# Tuning a minibinder against GreA

The target is transcription elongation factor GreA.

Target sequence: MAEAKKNLMTYEGLQKLEAELEDLKTNKRKANSRDIAEAREQGDLSENAEYEAAKEEQRQIENRINEITKILKNAEIADDIVDKSIVNIGSTVTLLDLEYDEELTYKIVGSTEVNSLGGKISNESPVGAAILHHKAGETVTVETEAGSFKYKILSISHDE

Starting binder sequence: MSEEEKIERIAELQREIKRESKKGSPESEERVRKARAEAFLLARQLRGERGRRIRKLLTLMMNIPDLEKAKEDLQEIADAVIEIAEGR

Structure prediction before any mutation:
């Protein structure tokens, strides 16, 4: 019997997906149904274009609902961090690029919560995977398509 | 290559990433991965403040594990790099 893979996420990430699902089911789906009905009541050629656009939107809404439902079905909140001295999902980590003495700050999140320009990287990313479960003071080697790079973990914090 | 030529090449690679990331084919994804890697390596040869800013952005791009699911992030990072490369 194969076990389903769990989608690890933060509590904040879970809340965001639930809010999106509720909005899609309660607001977006209803508005779209109204748009479809209005397009059908209009005559002629412009009606056909509006109808087709509304039907495409319907497909996108239903696909997103299905996608979020599948994600939530297998969702697992990362356990609260008992040992705050190690990197885990939910940790904010300051790294030092040892070649340039340049500091980088990332928050480690699950794959469904990534926001690159916001500094939220996946625990599955090259850097995220390399620093997971390590402590401040440690140097890690990050393997990428462009080669191997070394970073030192300067600090670990846990946003409340 | 001169410093400015490296920066110009990085910007061209970002435009390629923007074009190819929209297509969604395996061939296009491979082109994005190669362009990302080349741009990252060039950025590590840069000096000065523009180089630092570009390296930080391209490090973020290198940390995207699933390029198909991150098309918007790729566009946003690429735009930011191009803006810095063009002196804005």
């Amino acid at each position: 019997m194969a076990e389903a893979k769990k989608n690890l996420m933060t509590y904040e990430g879970l809340q965001k997906l639930e809010a999106e699902l509720e909005d899609l089911k309660t607001n977006k789906r209803k508005a779209n149904s109204r748009d479809i009905a209005e397009a059908r009541e209009q005559g002629d050629l412009s009606e056909n274009a509006e109808y087709e656009a509304a039907k495409e939107e319907q497909r996108q809404i239903e696909n997103r609902i299905n996608e979020i439902t599948k994600i939530l079905k297998n969702a697992e909140i990362a356990d609260d961090i008992v040992d705050k001295s190690i990197v885990n999902i939910g940790s904010t980590v300051t790294l030092l690029d040892l070649e340039y003495d340049e500091e980088l700050t990332y928050k480690i999140v699950g794959s469904t919560e990534v926001n690159s320009l916001g500094g939220k990287i996946s625990n599955e990313s090259p850097v995220g995977a390399a620093i997971l479960h390590h402590k401040a003071g440690e140097t890690v080697t990050v393997e990428t398509e462009a080669g191997s790079f070394k970073y030192k973990i300067l600090s670990i914090s846990h946003d409340e | 290559m001169s410093e400015e030529e490296k920066i110009e090449r990085i910007a061209e690679l970002q435009r390629e990433i923007k074009r190819e990331s929209k297509k969604g084919s395996p061939e296009s994804e491979e082109r994005v991965r190669k362009a990302r890697a080349e741009a990252f390596l060039l950025a590590r040869q840069l000096r000065g403040e523009r180089g630092r800013r570009i390296r930080k952005l391209l490090t973020l791009m290198m940390n995207i594990p699933d390029l198909e699911k991150a098309k918007e992030d790729l566009q946003e990072i690429a735009d930011a790099v191009i803006e810095i490369a063009e002196g804005r």

All the structures and binding outcomes here are computed predictions, and none comes from an experiment.

## 1. Arg33→Tyr, Arg52→Lys, Arg55→Lys and Glu76→Asp

Here's what these four changes do to the starting binder: they sharply lower its predicted affinity. On helix 3, Lys55 keeps the salt bridge to target Glu102 but loses arginine's contact with target Tyr100, and Lys52 only grazes Glu102. The shorter Asp76 hardly reaches target Leu117, while Tyr33 still lies against target Glu145. Binder Arg44 also loses its backbone hydrogen bond to Tyr100. Several small losses may be adding up, and the starting design remains the baseline.

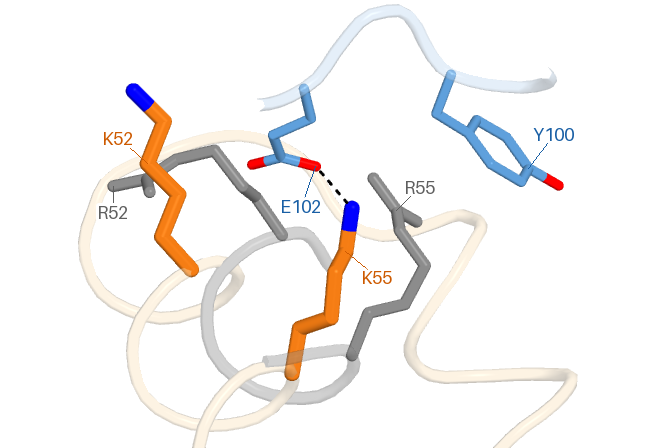
Arg55→Lys and Arg52→Lys near target Tyr100 and Glu102, with old side chains in gray, new ones in orange and target residues in blue. Here and below, any dashes link polar atoms that lie close in one sampled model; the text follows the consensus of the predictions, so the two can differ.

## 2. Arg44→Val

Arg44→Val seems to diminish affinity in the prediction. From helix 2, the arginine forms salt bridges with target Asp97 and Glu99, makes a backbone hydrogen bond to target Tyr100, and rests against both Tyr100 and target Phe149. Valine keeps only the Tyr100 packing, presumably because it is too short and nonpolar to serve this acidic, aromatic patch. Arg44 stays.

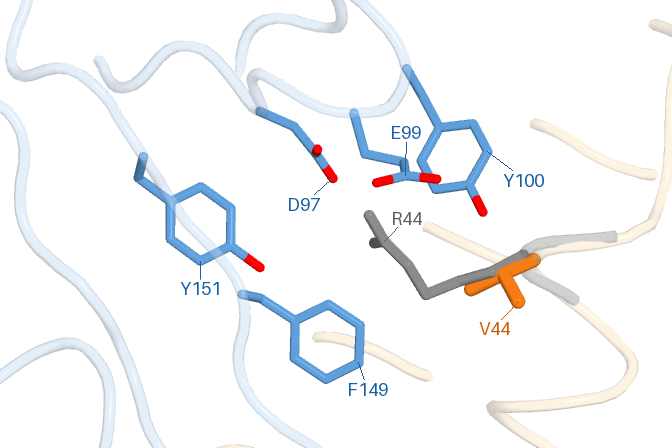
Arg44→Val with target Asp97, Glu99, Tyr100 and Phe149.

## 3. Asp73→Glu

Seemingly, the Asp73→Glu variant has about the same computed affinity as the baseline. Either acid on helix 4 touches target Ser116 and hydrogen-bonds to it, so the extra methylene appears to be tolerated without adding anything. The change is not kept.

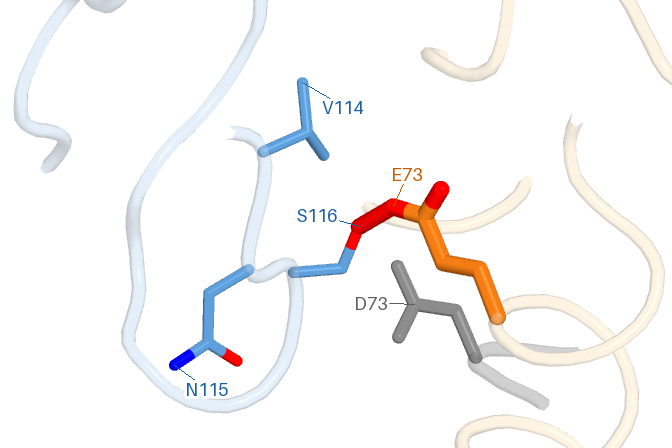
Asp73→Glu beside target Val114, Asn115 and Ser116.

## 4. Arg33→Ile and Arg44→Tyr

The predicted effect of this pair on binding is strongly negative. Ile33 sits against target Glu145 as the arginine does. Tyr44 preserves the contacts with target Tyr100 and Phe149 and hydrogen-bonds to target Asp97 and Tyr151, but the salt bridges to Asp97 and Glu99 are gone. Neutral hydrogen bonds may be a poor substitute for charge pairing here, although Ile33 could share the blame. Both changes are dropped.

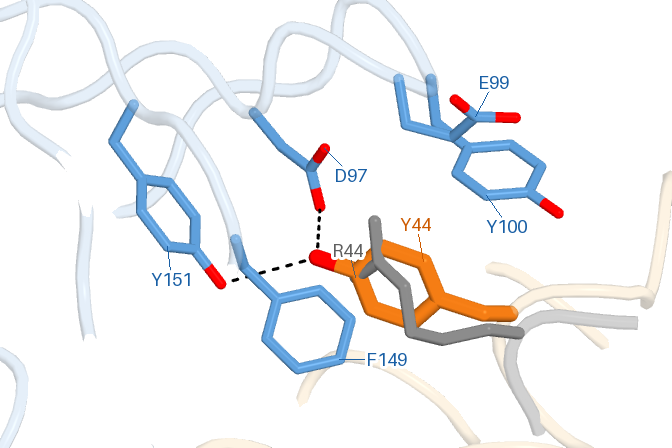
Arg44→Tyr among target Asp97, Glu99, Tyr100, Phe149 and Tyr151.

## 5. Arg52→His

With Arg52→His, the modelled interface is likely about as good as the baseline's. Arginine lies against target Glu102 without a salt bridge, and histidine keeps that contact while adding a hydrogen bond. The new bond brings no clear benefit, perhaps because it merely replaces one to water. The baseline keeps Arg52.

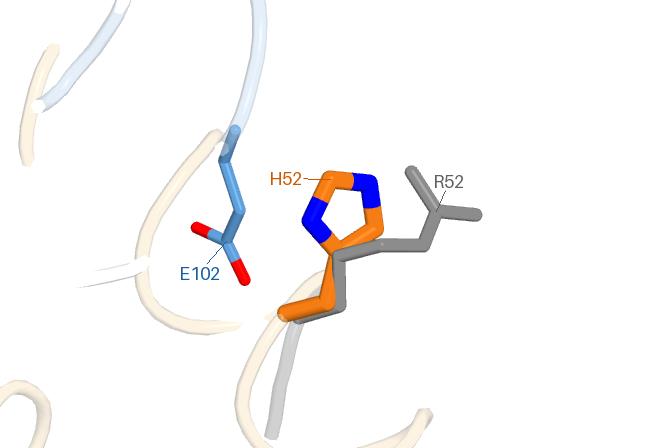
Arg52→His next to target Glu102.

## 6. Ala37→Val

Here's what Ala37→Val does: it raises predicted affinity. Alanine on helix 2 touches target Ala146, whereas valine covers both Ala146 and its loop neighbour Glu145. The branched side chain plausibly fits more snugly against this loop. Elsewhere, binder Asn63 and Glu76 lose their packing with target Ser125 and Leu117 respectively, yet the variant comes out ahead and becomes the baseline.

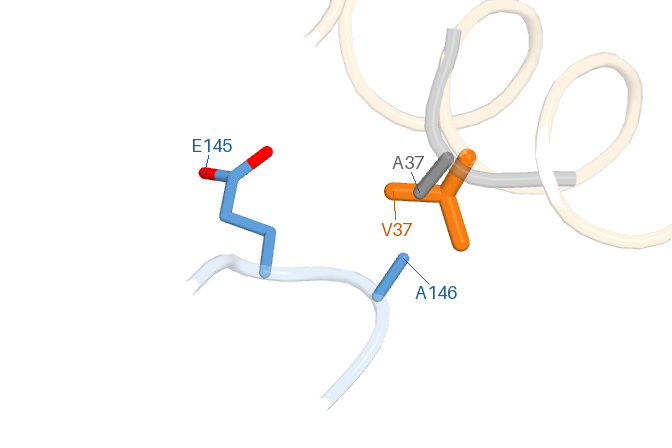
Ala37→Val against target Glu145 and Ala146.

## 7. Arg36→His, Val37→Ala, Lys56→Gln and Leu60→Thr

Together, these changes seem to diminish computed affinity greatly. His36 loses the salt bridge to target Glu145. On helix 3, Leu60 spans target Tyr106, Ser116 and Leu117, but the smaller, more polar threonine reaches only Ser116. Ala37 still touches target Glu145 and Ala146, and position 56 only brushes target Leu104 either way. The lost charge pair and hydrophobic cover are the likeliest causes, though neither is isolated. Nothing is carried forward.

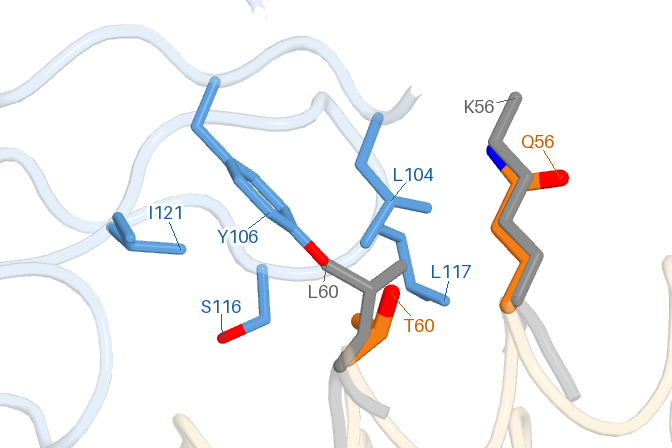
Leu60→Thr and Lys56→Gln with target Leu104, Tyr106, Ser116 and Leu117.

## 8. Arg52→Lys

The Arg52→Lys variant's predicted affinity is seemingly level with the baseline's. Lysine keeps the positive charge and leans on target Glu102 as arginine does. Binder Arg33 picks up a salt bridge to target Glu145, with no evident payoff. The baseline is unchanged.

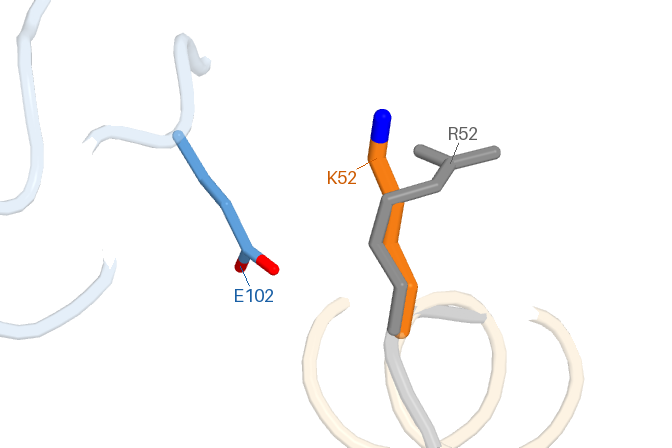
Arg52→Lys beside target Glu102.

## 9. Arg36→Lys

The effect of Arg36→Lys on modelled binding is negative. Both residues form a salt bridge with target Glu145, so the direct contacts don't explain the drop. Binder Met62 loses touch with target Thr144, while binder Asn63 and Glu76 regain some packing. Arginine's broad guanidinium group may simply hold the glutamate in a better geometry. Arg36 stays.

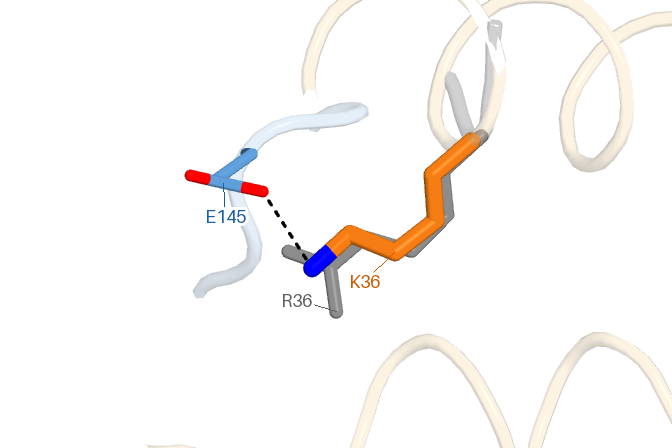
Arg36→Lys facing target Glu145.

## 10. Ile77→Leu

The computed interface for Ile77→Leu is likely on a par with the baseline's. Isoleucine on helix 4 contacts target Leu117, and leucine extends that to target Ser116. The salt bridge from binder Arg33 to target Glu145 also appears. Either hydrophobic shape seems adequate here, and the variant is not adopted.

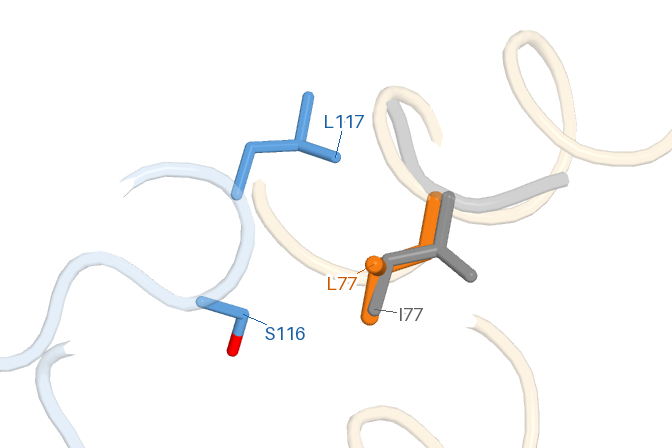
Ile77→Leu with target Ser116 and Leu117.

## 11. Arg36→Met, Arg52→Ser, Ile64→Lys and Ile77→Val

Here's what this set does to the binder: it cuts expected affinity steeply. Uncharged Met36 gives up the salt bridge to target Glu145 and finds no lasting contact in its place. Ser52 hydrogen-bonds to target Glu102, Val77 still meets target Leu117, and Lys64 in the loop only skims the target. Binder Asn63 also loses its hydrogen bonds to target Ser125 and the Val127 backbone, so the damage may come from two separate polar sites. The set is discarded.

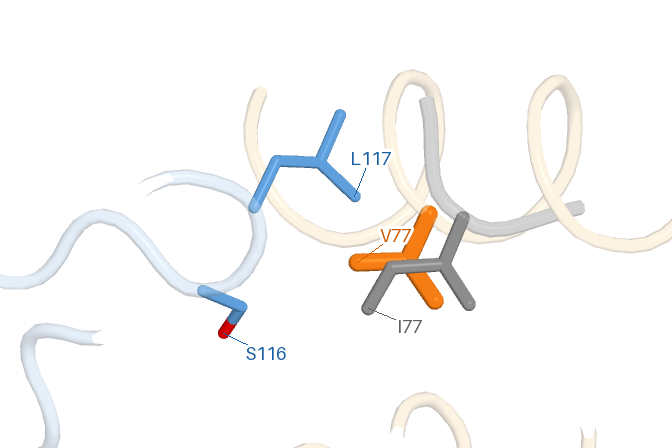
Ile77→Val near target Ser116 and Leu117.

## 12. Leu41→Arg, Arg55→Leu, Met62→Ser and Pro65→Arg

These four changes seem to weaken predicted binding severely. The variant cannot be placed reliably on the target, so only the old contacts offer clues. In the baseline, Leu41 touches target Ala146, Met62 lies along target Thr144 to Ala146, Arg55 pairs with target Glu102, and Pro65 rests on target Ser125. Removing nonpolar packing and a charge pair at once may be more than the interface can absorb. The baseline stands.

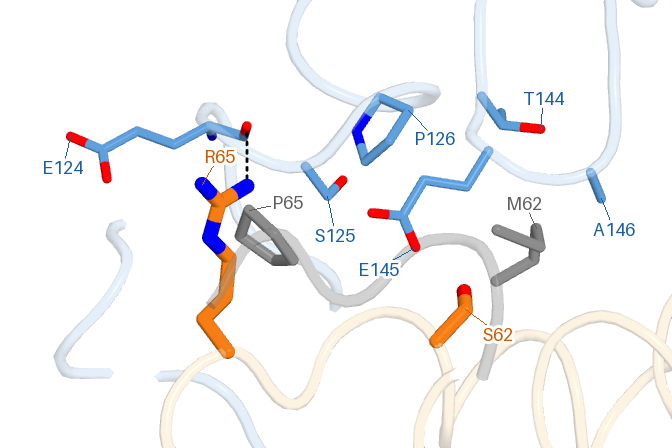
Met62→Ser and Pro65→Arg with target Glu124 to Pro126 and Thr144 to Ala146.

## 13. Leu46→Tyr, Asn63→Gln, Asp66→Asn and Ile77→Leu

Seemingly, this variant's predicted affinity is higher than the baseline's. On helix 3, Gln63 keeps the hydrogen bond to the backbone of target Val127, gives up the one to target Ser125, and with its extra length reaches target Ile121. Leu77 adds contact with target Ser116, as it does in the neutral variant 10.

Loop residues Tyr46 and Asn66 make no consistent contact, but binder Arg47 now lies against target Tyr100 and hydrogen-bonds to it. Binder Arg33 pairs with target Glu145, while binder Met62 leaves Thr144 and Glu145. The benefit could be partly indirect, and no single change can claim it. All four enter the baseline.

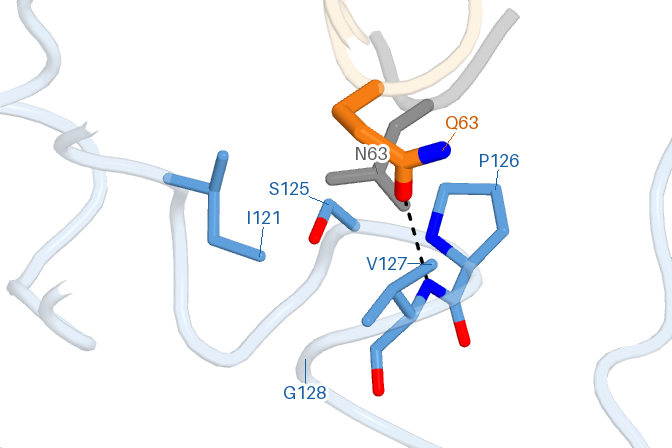
Asn63→Gln among target Ile121, Ser125, Pro126 and Val127.

## 14. Tyr46→Leu, Lys56→Ala, Lys69→Glu and Asp73→Glu

The computed effect of this combination on binding is negative. Leu46 only brushes target Tyr100, and neighbouring binder Arg47 loses its hold on that tyrosine. Ala56 surrenders most of the contact with target Leu104, while Glu73 adds a hydrogen bond to the backbone of target Ser116. Position 69 has no stable contact before or after, although reversing its charge might be unhelpful against an acidic target. None of the changes is kept.

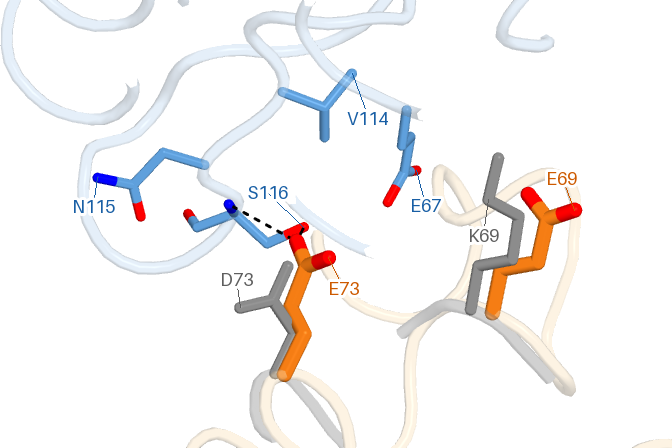
Asp73→Glu and Lys69→Glu with target Glu67, Val114, Asn115 and Ser116.

## 15. Lys56→Ala

With Lys56→Ala alone, the predicted interface is likely equal to the baseline's. Lysine's long chain rests on target Leu104 and alanine scarcely reaches it, so that contact looks dispensable. This suggests that the drop in variant 14 comes from its other changes or from their combination. Lys56 stays.

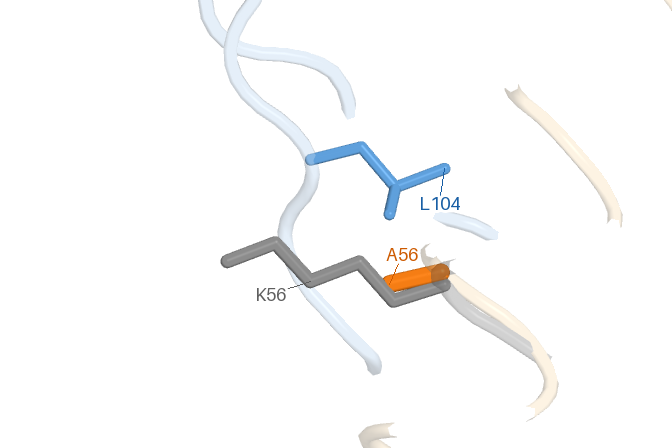
Lys56→Ala opposite target Leu104.

## 16. Arg52→Lys and Pro65→Thr

Here's what this pair does: it raises modelled affinity. Lys52 retains the contact with target Glu102. Pro65 has no persistent contact in the current baseline, whereas Thr65 settles against target Ser125, and binder Gln63 gains contact with target Pro126. Since Arg52→Lys alone is neutral on an earlier baseline, the loop change is the more plausible contributor, though it is not tested alone. Both are carried forward.

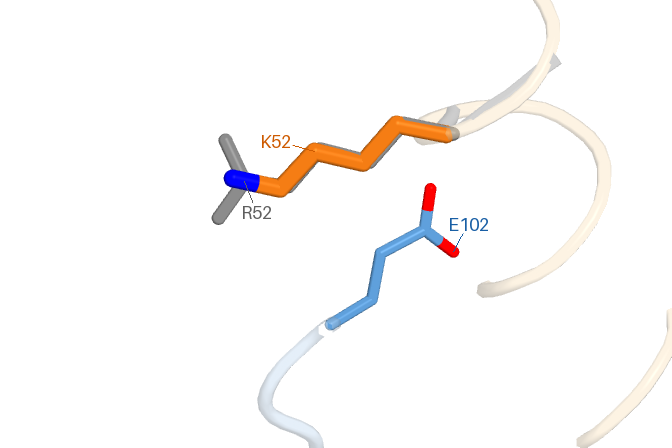
Arg52→Lys alongside target Glu102.

## 17. Val37→Leu, Phe40→Leu, Leu41→Met and Glu76→Ala

These changes seem to diminish predicted affinity by a wide margin. On helix 2, Leu37 loses contact with target Glu145 and Leu40 with target Ala146, although Met41 gains target Phe149. Ala76 still touches target Leu117. Binder Arg33 and Arg36 both lose their salt bridges to Glu145, and binder Gln63 slips off target Pro126. Reshaping the helix's nonpolar face may disturb the charge pairs beside it. The baseline is retained.

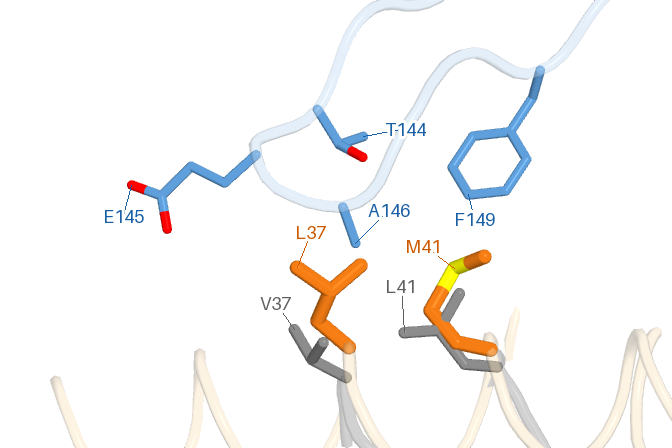
Val37→Leu and Leu41→Met with target Thr144, Glu145, Ala146 and Phe149.

## 18. Val37→Ala and Thr59→Asp

This variant's expected affinity is seemingly about the same as the baseline's. Thr59 on helix 3 makes only glancing contacts, whereas Asp59 meets target Leu104 and hydrogen-bonds to target Tyr106 and Tyr151. Ala37 still touches target Glu145 and Ala146, but binder Phe40 leaves Ala146 and binder Asp73 loses its hydrogen bond to target Ser116. Gains at position 59 may offset the loss of valine, though the two effects can't be separated. Neither change is adopted.

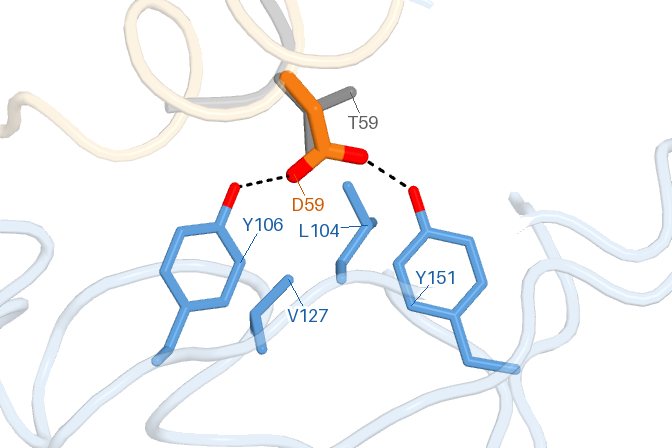
Thr59→Asp among target Leu104, Tyr106, Val127 and Tyr151.

## The resulting design and what GreA wants

The best design overall is variant 16, which is predicted to bind far better than the start. It carries Ala37→Val, Leu46→Tyr, Arg52→Lys, Asn63→Gln, Pro65→Thr, Asp66→Asn and Ile77→Leu.

Final binder sequence: MSEEEKIERIAELQREIKRESKKGSPESEERVRKARVEAFLLARQYRGERGKRIRKLLTLMMQITNLEKAKEDLQELADAVIEIAEGR

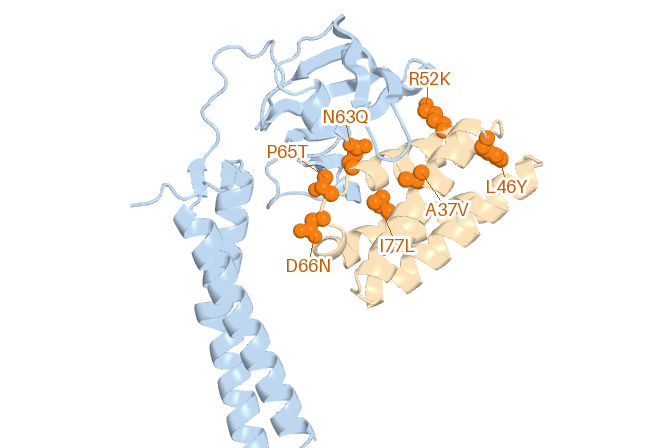
The whole final complex, with the target in pale blue, the binder in pale orange and side chains that differ from the start as orange spheres.

The predictions favor arginines facing the target's acidic residues: binder Arg44 at Asp97 and Glu99, Arg33 and Arg36 at Glu145, and Arg55 at Glu102. The evidence is cleanest at position 44 and at position 36, where even lysine falls short. They also favor a close nonpolar fit around target Ala146 and Phe149, supplied by binder Val37, Phe40 and Leu41. Of these, only valine's benefit is shown in isolation.

Across the rest of the site, the favored design sets hydrophobic Leu60 and Leu77 against the patch formed by target Tyr106, Ser116 and Leu117, with an acid at binder position 73 hydrogen-bonding to Ser116. Neutral, polar Gln63 and Thr65 engage target Ser125 to Val127. Binder positions 52 and 56 look forgiving, and 73 and 77 accept conservative swaps.

The predictions argue against replacing Arg36 or Arg44. With less certainty, since those changes come in groups, they also argue against a small polar residue at position 60, replacing Arg55, or reshaping several nonpolar residues on helix 2 at once.